Engineer: The target is a transglutaminase N-terminal domain-containing protein from an unclassified Bradyrhizobium.

Target sequence: MIYDIRHVTTYEYENPVSFARCTLRLEPRSGGGQELISHHVEIRPRPAERNVRRDFFGALTESVVIEAAHRNLQIDSRSRVS

Starting nanobody, numbered sequentially along the chain: QVQLVESGGGLVQAGDSLRLACAASGITFSSYNMGWFRQAPGKEREYIARIDSAIEIEYYADSVKGRYTISRDNAKNTAYLQMNSLKPEDTANYYCAAGRDPKSPYSEKGYDYWGQGTQVTVSS

A model of the two together, with the target as the first chain:
């Protein structure tokens, strides 16, 4: 059976934010009878920098830098698992 | 009772680095956003940096961006502020703060608990 998982985090600030660095660990683990088919994260506003790395155990970490001034930050994570 | 205790302050020379720590007790640390503020003599307390609890979002004041790094270790109930390339203008009493309001990262009103401060003095 295939599952689609969507997680949306939205921040609304009282004053504009001019810089944010996000460390995201949103990818579902694969194993134990569950297999990751796909994973995608959309970030608004558009990041100035985005770097992805995996640790020794295969866990995904995304480092994202946002330099555009914004009052809203949205992190929209979508995964498909079986 | 909640207690935030800063440590790691001291006297250093311009260009040096320091690492401040903020040990928290009496709260569920992993659910609190942590911030650092500073107050130089004769000035208002100013925002420096913040790290959110749910997603590790790091925020920095323009005056310290690129020189300071905020971090947290939830297993040790401790927040940290790594300060590099220190300048005499960084001389201040540094305060740790904890709060749950995500909407005001820059404002003191977003924080419920405060430490007593640790002094950082940077000589030229």
């Amino acid at each position: 059976m295939i599952y689609d998982i969507r997680h949306v985090t939205t921040y609304e600030y009282e004053n504009p934010v001019s810089f944010a660095r996000c460390t995201l660990r949103l990818e579902p683990r694969s194993g134990g009878g569950q297999e990751l088919i796909s994973h995608h994260v959309e970030i608004r506003p558009r990041p100035a920098e985005r770097n992805v790395r995996r640790d020794f155990f295969g866990a995904l970490t995304e480092s994202v830098v946002i330099e555009a001034a914004h009052r809203n930050l949205q992190i929209d994570s979508r995964s498909r698992v079986s | 009772q909640v207690q935030l205790v800063e440590s790691g302050g001291g006297l250093v020379q311009a260009g040096d680095s320091l690492r401040l720590a903020c040990a928290a007790s009496g709260i569920t640390f992993s659910s609190y956003n942590m911030g650092w503020f500073r107050q130089a003599p004769g000035k208002e307390r100013e925002y420096i940096a913040r790290i959110d609890s749910a997603i590790e979002i790091e925020y920095y004041a323009d005056s310290v961006k690129g020189r300071y790094t905020i971090s947290r270790d939830n297993a040790k109930n401790t927040a940290y502020l790594q300060m590099n390339s220190l300048k005499p203008e960084d001389t201040a009493n540094y305060y740790c703060a904890a709060g749950r309001d995500p909407k005001s990262p820059y404002s003191e009103k977003g924080y419920d608990y405060w430490g007593q401060g640790t002094q950082v003095t940077v000589s030229s």

Analyst: Every structure here is a computer model, and every binding outcome is a prediction drawn from such models, not a measurement.

Engineer: The first candidate has I57V and Y59K in the binder's CDR2. I57 packs against target Y11 and C22, while Y59 hydrogen-bonds to target Y13 and rests on Y13 and V17. What happens?

Analyst: The calculation strongly disfavors it and finds no reliable binding pose. Shortening the isoleucine and putting a charge beside hydrophobic target residues could each be costly. The starting design remains the baseline.

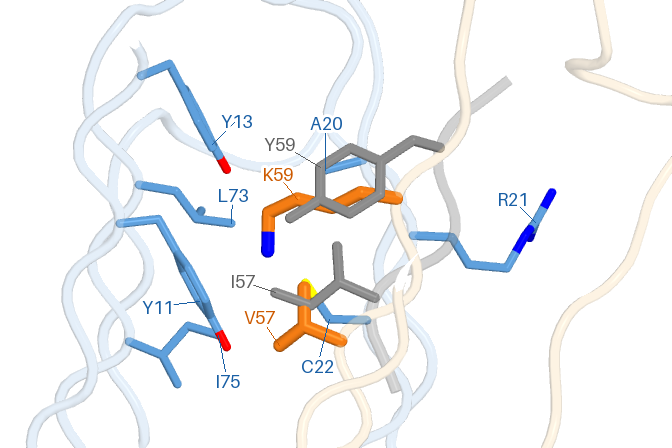
I57V and Y59K near target Y11, Y13 and C22, with old side chains gray, new ones orange and target residues blue. In every panel, a dashed line is a polar contact in that particular model; the discussion ignores those that don't recur across predictions.

Engineer: What about E58D with Y106W? E58 meets target R21 through a backbone hydrogen bond, packing and a salt bridge. In CDR3, Y106 lies against target V17 and hydrogen-bonds to the S18 backbone.

Analyst: These are predicted to weaken binding greatly, leaving no trustworthy pose. Aspartate keeps the charge but may lack the reach, and tryptophan may be too bulky.

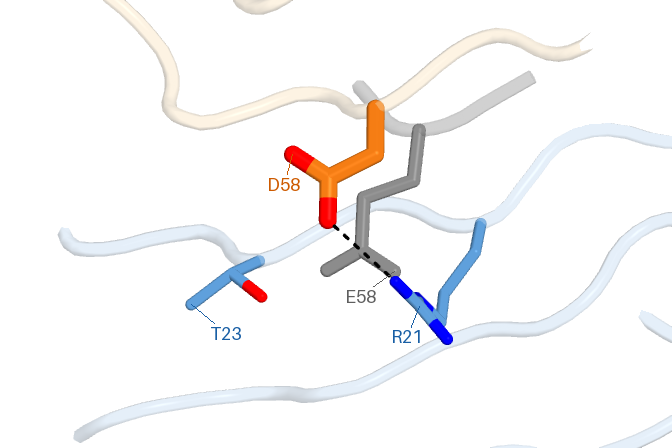
E58D beside target R21 and T23.

Engineer: Suppose that same Y106 becomes methionine, Y106M, alongside P102F. P102, also in CDR3, packs on target Y11.

Analyst: This pair is predicted to be beneficial and becomes the baseline. F102 still lies on target Y11, and M106 keeps the V17 contact without the hydrogen bond to S18. Binder D101 also no longer sits close to the like charge of target E14. Reduced repulsion or a better hydrophobic fit could explain the gain, but neither mutation can be credited alone.

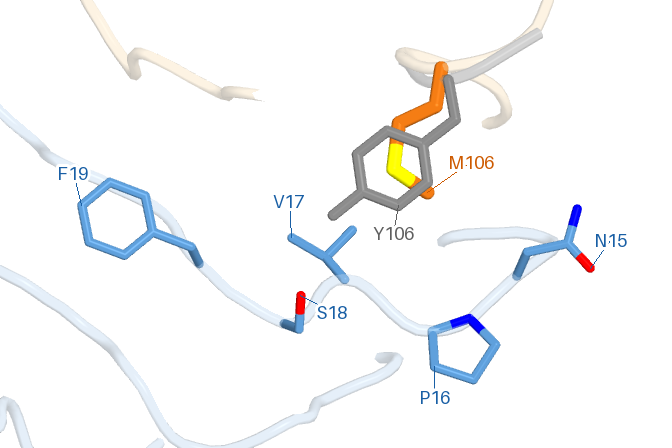
Y106M beside the target loop from N15 to F19.

Engineer: Next are I57L and Y59R. I57 still touches target Y11 and C22, and Y59 touches Y13 and V17.

Analyst: Predicted binding weakens sharply, and the model cannot place the binder with confidence. As in the first candidate, a reshaped 57 comes with a long, positive side chain at 59, so either could be responsible.

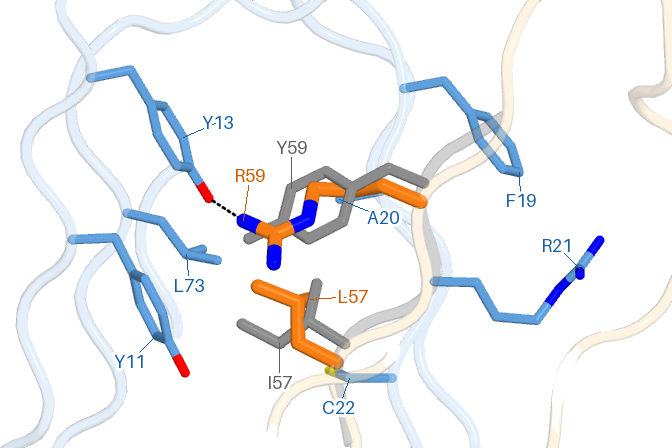
I57L and Y59R near target Y11, Y13 and C22.

Engineer: How does Y59N fare with M106I? That replaces the ring lying on target Y13 and V17, and the methionine on V17.

Analyst: The calculation favors it, so both mutations join the baseline. N59 hydrogen-bonds to the backbone of target F19, and I106 packs on target N15. Binder D52 gains a hydrogen bond to target Y11, and I57 reaches target L73. Meanwhile, binder I55 leaves target T9 and I75, and E56 loses its salt bridge to target R25. A small amide may suit the exposed backbone here, though several contacts shift together.

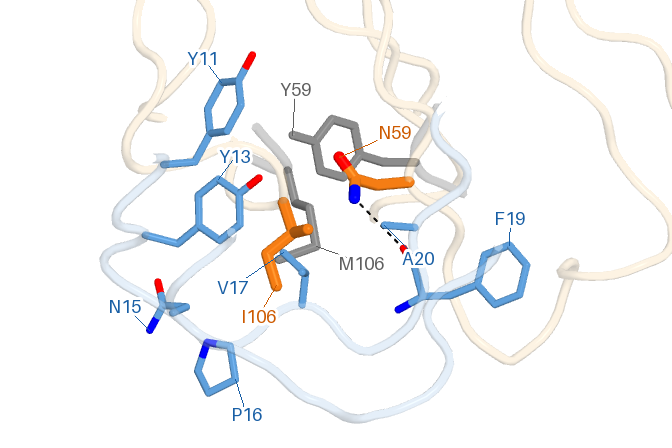
Y59N and M106I near target Y13, N15, V17 and F19.

Engineer: Now take I57L with P105R. I57 packs against target Y11, C22 and L73, and CDR3's P105 against target Y13.

Analyst: The pair is predicted to be strongly deleterious. L57 keeps the same neighbors, but R105 only grazes target E14. Despite some new CDR2 contacts, binder F102 comes off target Y11, and K103 and S104 lose their hydrogen bonds to E14. This suggests that the proline helps hold CDR3 in position, although leucine may share the blame.

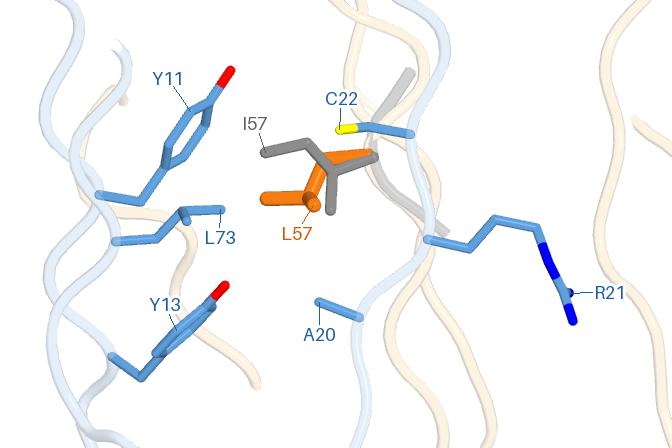
I57L among target Y11, C22 and L73.

Engineer: And D52G with F102L? Both old residues engage target Y11, D52 in CDR2 by a hydrogen bond and F102 by packing.

Analyst: They are predicted to strengthen binding, and the baseline takes both. G52 has no lasting target contact, and L102 merely brushes target Y11, E12 and Y13. However, binder I55 returns to target T9 and I75, and E56 gains a backbone hydrogen bond with target T23. Trimming side chains around Y11 may let CDR2 settle better against the target's strands.

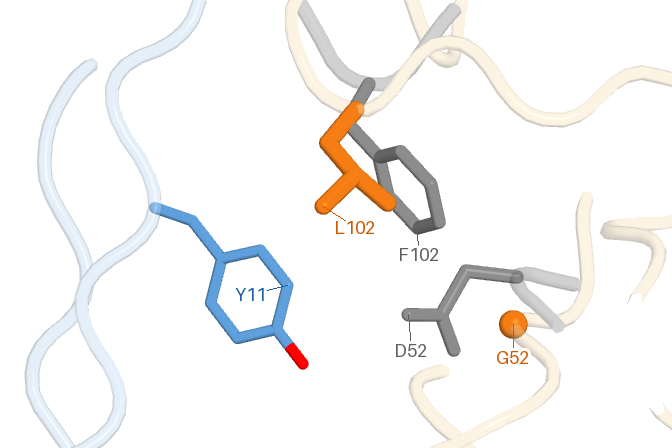
F102L and D52G around target Y11.

Engineer: Consider I57M and E58D, changing the isoleucine against target Y11, C22 and L73 and the glutamate paired with target R21.

Analyst: This is heavily disfavored by the calculation, and no dependable pose emerges. Flexible methionine may fit less snugly than branched isoleucine, and the shorter acid may again struggle to reach R21.

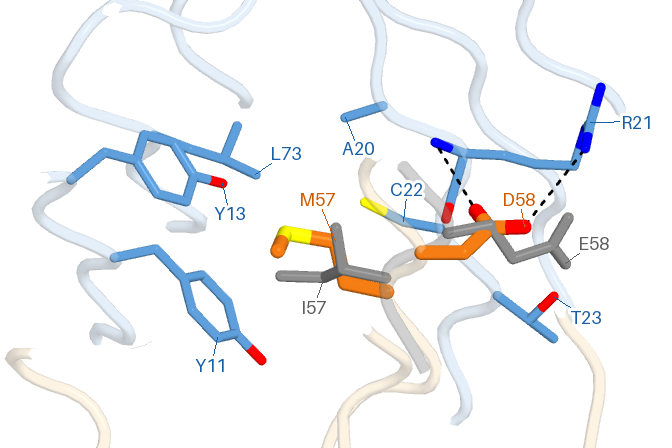
I57M and E58D near target Y11, R21, C22 and L73.

Engineer: What if I55P accompanies N59Y? I55 packs on target T9 and I75, and N59 bonds to the target's F19 backbone.

Analyst: That is predicted to weaken binding, though less severely than the other setbacks so far. P55 packs on target L24 instead, and Y59 recovers its original contacts with target Y13 and V17. Binder L102 gains packing on target Y11, but I57 loses target L73 and I106 loses V17. The returning ring may displace those two side chains, or proline may distort CDR2.

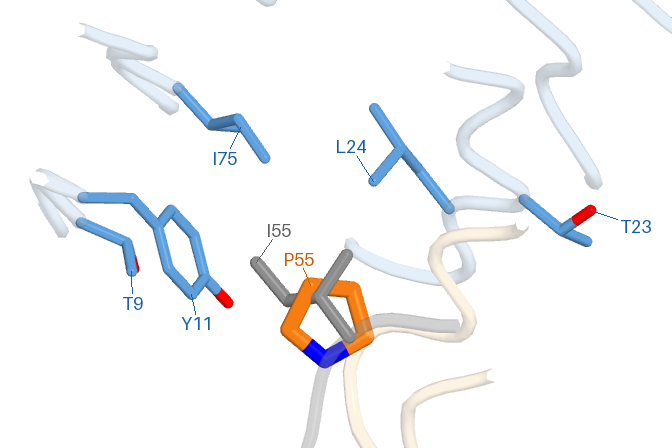
I55P near target T9, L24 and I75.

Engineer: Another candidate pairs I55P with I57Y. Between them, those isoleucines cover target T9, I75, Y11, C22 and L73.

Analyst: Here the predicted loss of binding is large, with no credible pose. Proline at 55 still allowed a pose in the previous candidate, so crowding by tyrosine at 57 is a plausible contributor.

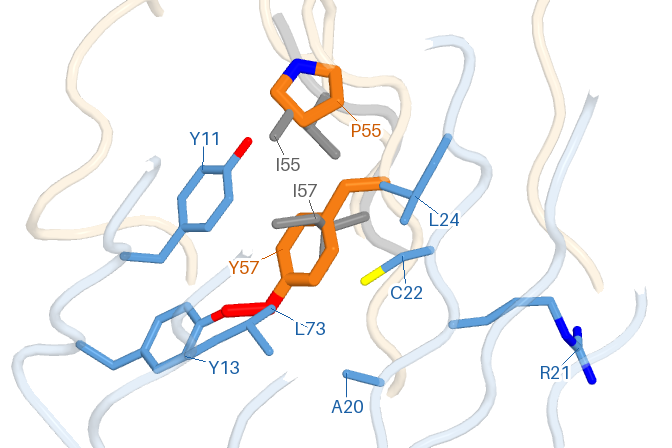
I57Y and I55P near target Y11, C22, L24 and L73.

Engineer: What about E56Y and K103Y? E56 has a backbone hydrogen bond with target T23 and, in this baseline, a salt bridge with R25. K103 bonds backbone to backbone with target E14.

Analyst: The calculation disfavors them by a wide margin and settles on no firm pose. Tyrosine could in principle keep either backbone bond, so the lost charges or added bulk seem likelier causes.

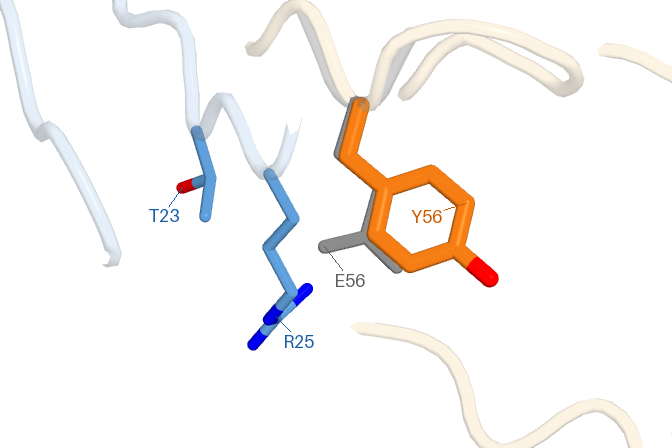
E56Y beside target T23 and R25.

Engineer: Then there is S53P with N59Y. S53, in CDR2, has no consistent target contact, while N59 bonds to target F19's backbone.

Analyst: A strongly deleterious effect is predicted, and the binder's placement becomes uncertain. Tyrosine removes the amide that makes that bond, and proline could bend the loop even from a position that does not touch the target.

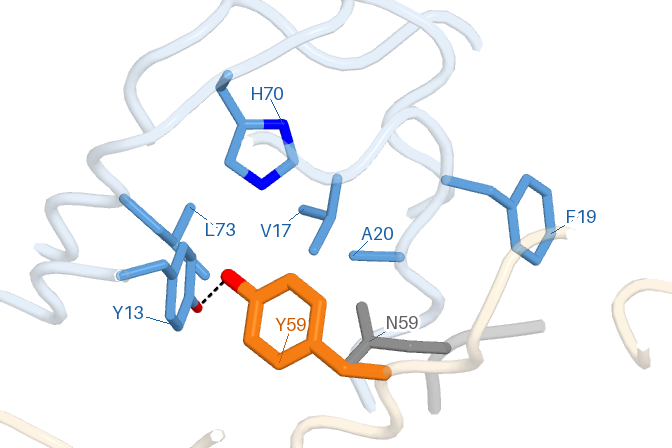
N59Y near target Y13, V17 and F19.

Engineer: How about two conservative mutations, E58D and S104T? E58 pairs with target R21, and S104 hydrogen-bonds to target E14.

Analyst: They are predicted to weaken binding markedly, again without a reliable pose. Threonine keeps the hydroxyl but adds a methyl that may not fit. E58D has now fared badly with three different partners, which suggests that the acid's length matters.

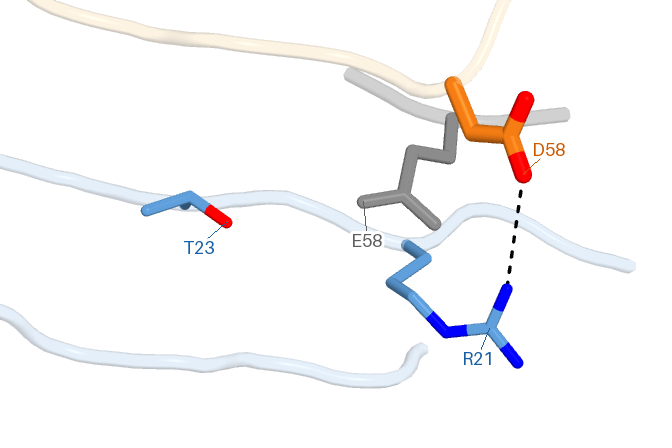
E58D next to target R21 and T23.

Engineer: Suppose E58Y replaces that R21 partner, and L102Q replaces the leucine skimming target Y11, E12 and Y13.

Analyst: This candidate is strongly disfavored by the calculation. Y58 keeps the backbone bond and packing with target R21 but cannot form the salt bridge. Q102 still makes only glancing contact, with target Y11 and Y13, so the missing charge pair is the clearest suspect.

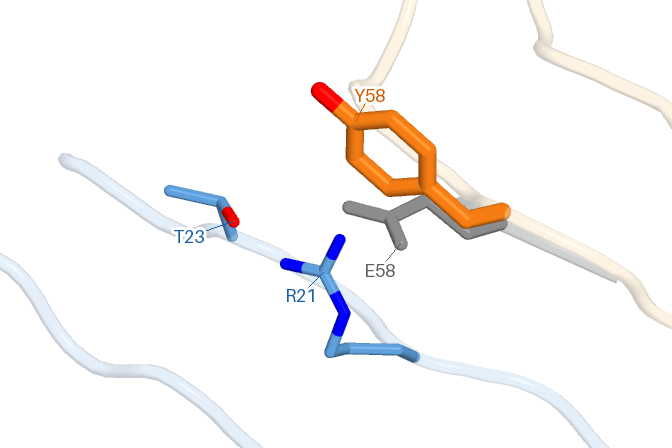
E58Y alongside target R21 and T23.

Engineer: What happens with E56P and I106G? E56 engages target T23 and R25, and I106 now packs on both N15 and V17 of the target.

Analyst: Binding is predicted to be much weaker. P56 only skims target R21, C22 and T23, while G106 makes no stable contact. Binder K103 gains packing on target E14, but K109 loses the salt bridge it makes with E14 in the baseline. Proline has neither a backbone NH nor a charge, and glycine has no side chain to pack, so both probably cost something.

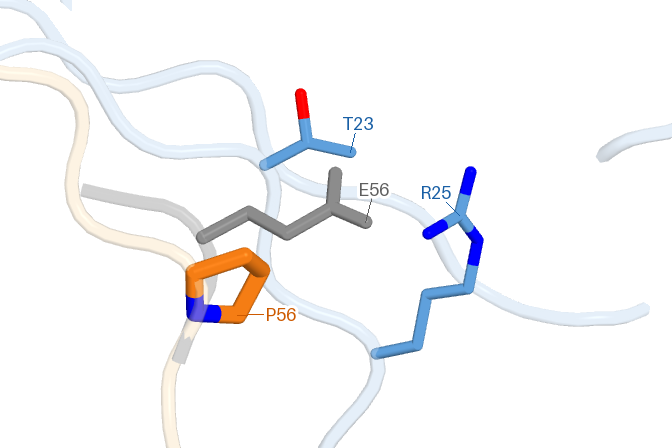
E56P beside target T23 and R25.

Engineer: Take I55L and E58W, altering the residue on target T9 and I75 and the one paired with target R21.

Analyst: The prediction is strongly deleterious, with no convincing pose. Tryptophan removes the acid opposite R21 and adds considerable bulk, which could be enough. Leucine's share cannot be separated out.

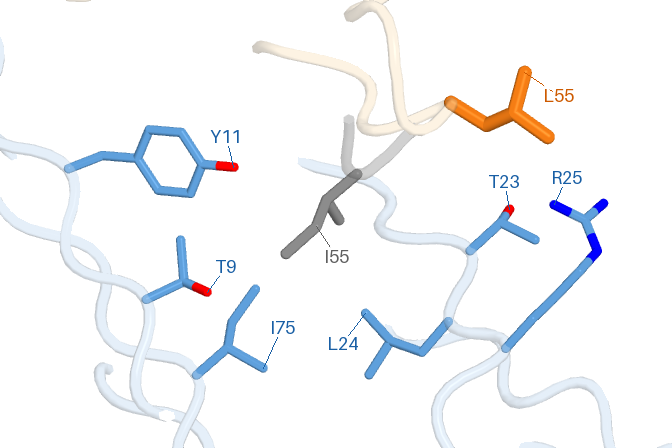
I55L laid onto the earlier design's pose, near target T9, L24 and I75.

Engineer: And S104V with P105V? The serine hydrogen-bonds to target E14, and the proline rests on target Y13.

Analyst: The calculation weighs heavily against them. V104 packs on target E14 without a hydrogen bond, and V105 touches target Y13 and V17. Binder K103 gains target E12, while I106 loses target N15. The extra packing apparently cannot make up for the serine's hydroxyl and the proline's rigidity.

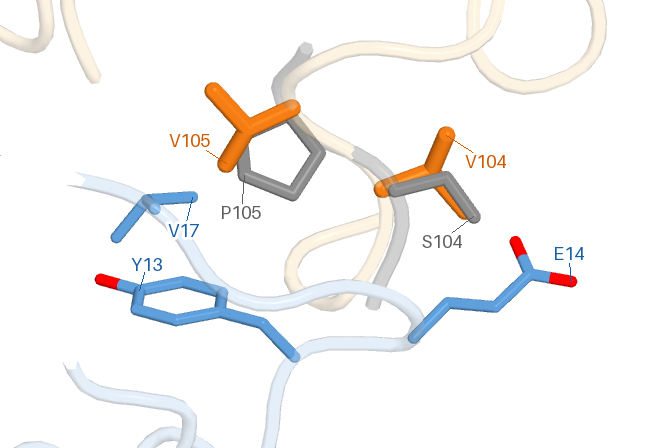
P105V and S104V near target Y13, E14 and V17.

Engineer: What of E58L and S104K, at the positions that meet target R21 and E14 respectively?

Analyst: Together they are predicted to weaken binding substantially. K104 packs on target E14 and forms a salt bridge with it, but binder K109 loses its own, so one bridge seems simply to replace another. L58 keeps the backbone bond and packing with target R21, without the charge pair. Binder I55 also loses target I75, and I57 loses L73, suggesting a poorer CDR2 fit.

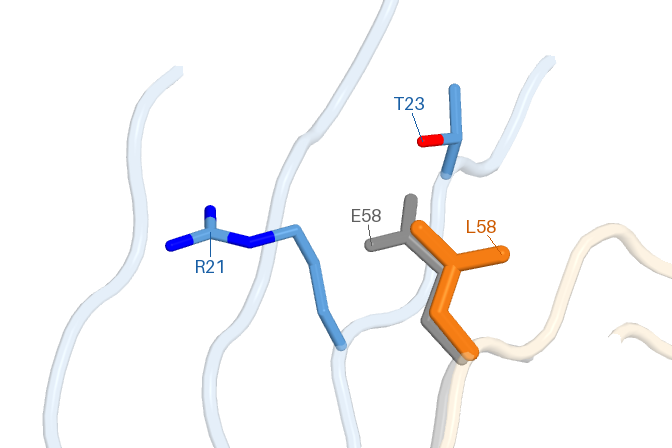
E58L beside target R21 and T23.

Engineer: How do I57V and I106S fare? I57 sits against target Y11, C22 and L73, and I106 against target N15 and V17.

Analyst: The pair is predicted to be highly deleterious. V57 keeps the same neighbors, but S106 has no persistent contact, and binder K109 again loses target E14. Binder I55 gains a backbone hydrogen bond to target Y11 and packing on L24, and L102 packs on Y11, yet these do not compensate. As with glycine, a small residue at 106 probably leaves CDR3 poorly supported.

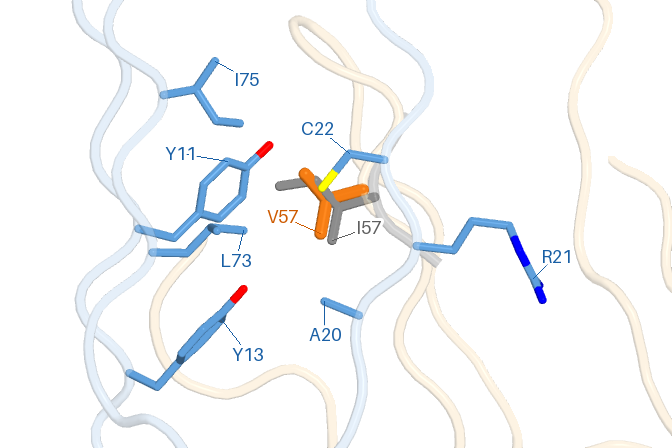
I57V among target Y11, C22 and L73.

Engineer: Which design is best overall?

Analyst: The baseline reached with the seventh candidate, which carries D52G, Y59N, P102L and Y106I relative to the start. It is predicted to bind far more strongly than the starting nanobody, and its interface is modeled with confidence.

Final sequence: QVQLVESGGGLVQAGDSLRLACAASGITFSSYNMGWFRQAPGKEREYIARIGSAIEIENYADSVKGRYTISRDNAKNTAYLQMNSLKPEDTANYYCAAGRDLKSPISEKGYDYWGQGTQVTVSS

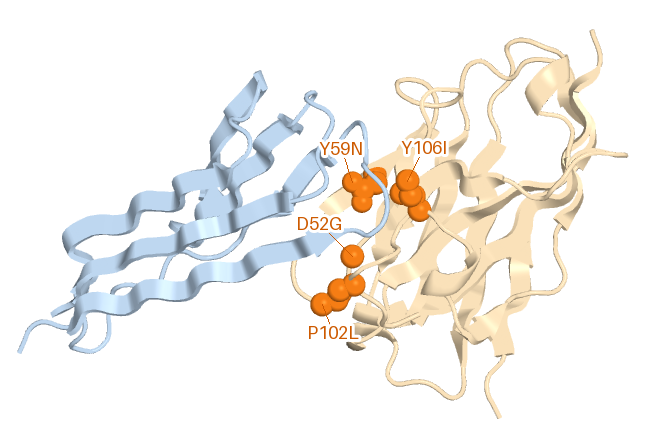
The final complex, with the target pale blue, the binder pale orange and the side chains that differ from the start as orange spheres.

Engineer: So what does this target want from a binder?

Analyst: The predictions favor a CDR2 that lies along the target's strand, with alternating hydrophobic and acidic side chains. Binder I55 covers target T9 and I75, and I57 covers Y11, C22 and L73. Glutamates at 56 and 58 make backbone bonds to target T23 and R21, and salt bridges to R25 and R21. A small amide at 59 bonds to the backbone of target F19. In the framework, Y60 and K65 pack on F19, and D62 hydrogen-bonds to target S18.

In CDR3, they favor keeping K103's backbone, S104's hydroxyl and K109's charge directed at target E14, with P105 on target Y13. Position 106 does best with a medium-sized hydrophobic side chain against target N15 and V17. Glycine at 52 and leucine at 102 are favored as a pair, despite touching little.

The calculation disfavors candidates that replace I57 or E58, put a positive charge at 59, introduce proline at 53, 55 or 56, alter S104 or P105, or make 106 tiny or very bulky. Every mutation came with a partner, so these preferences are inferences, firmest where they recur, as at 57 and 58.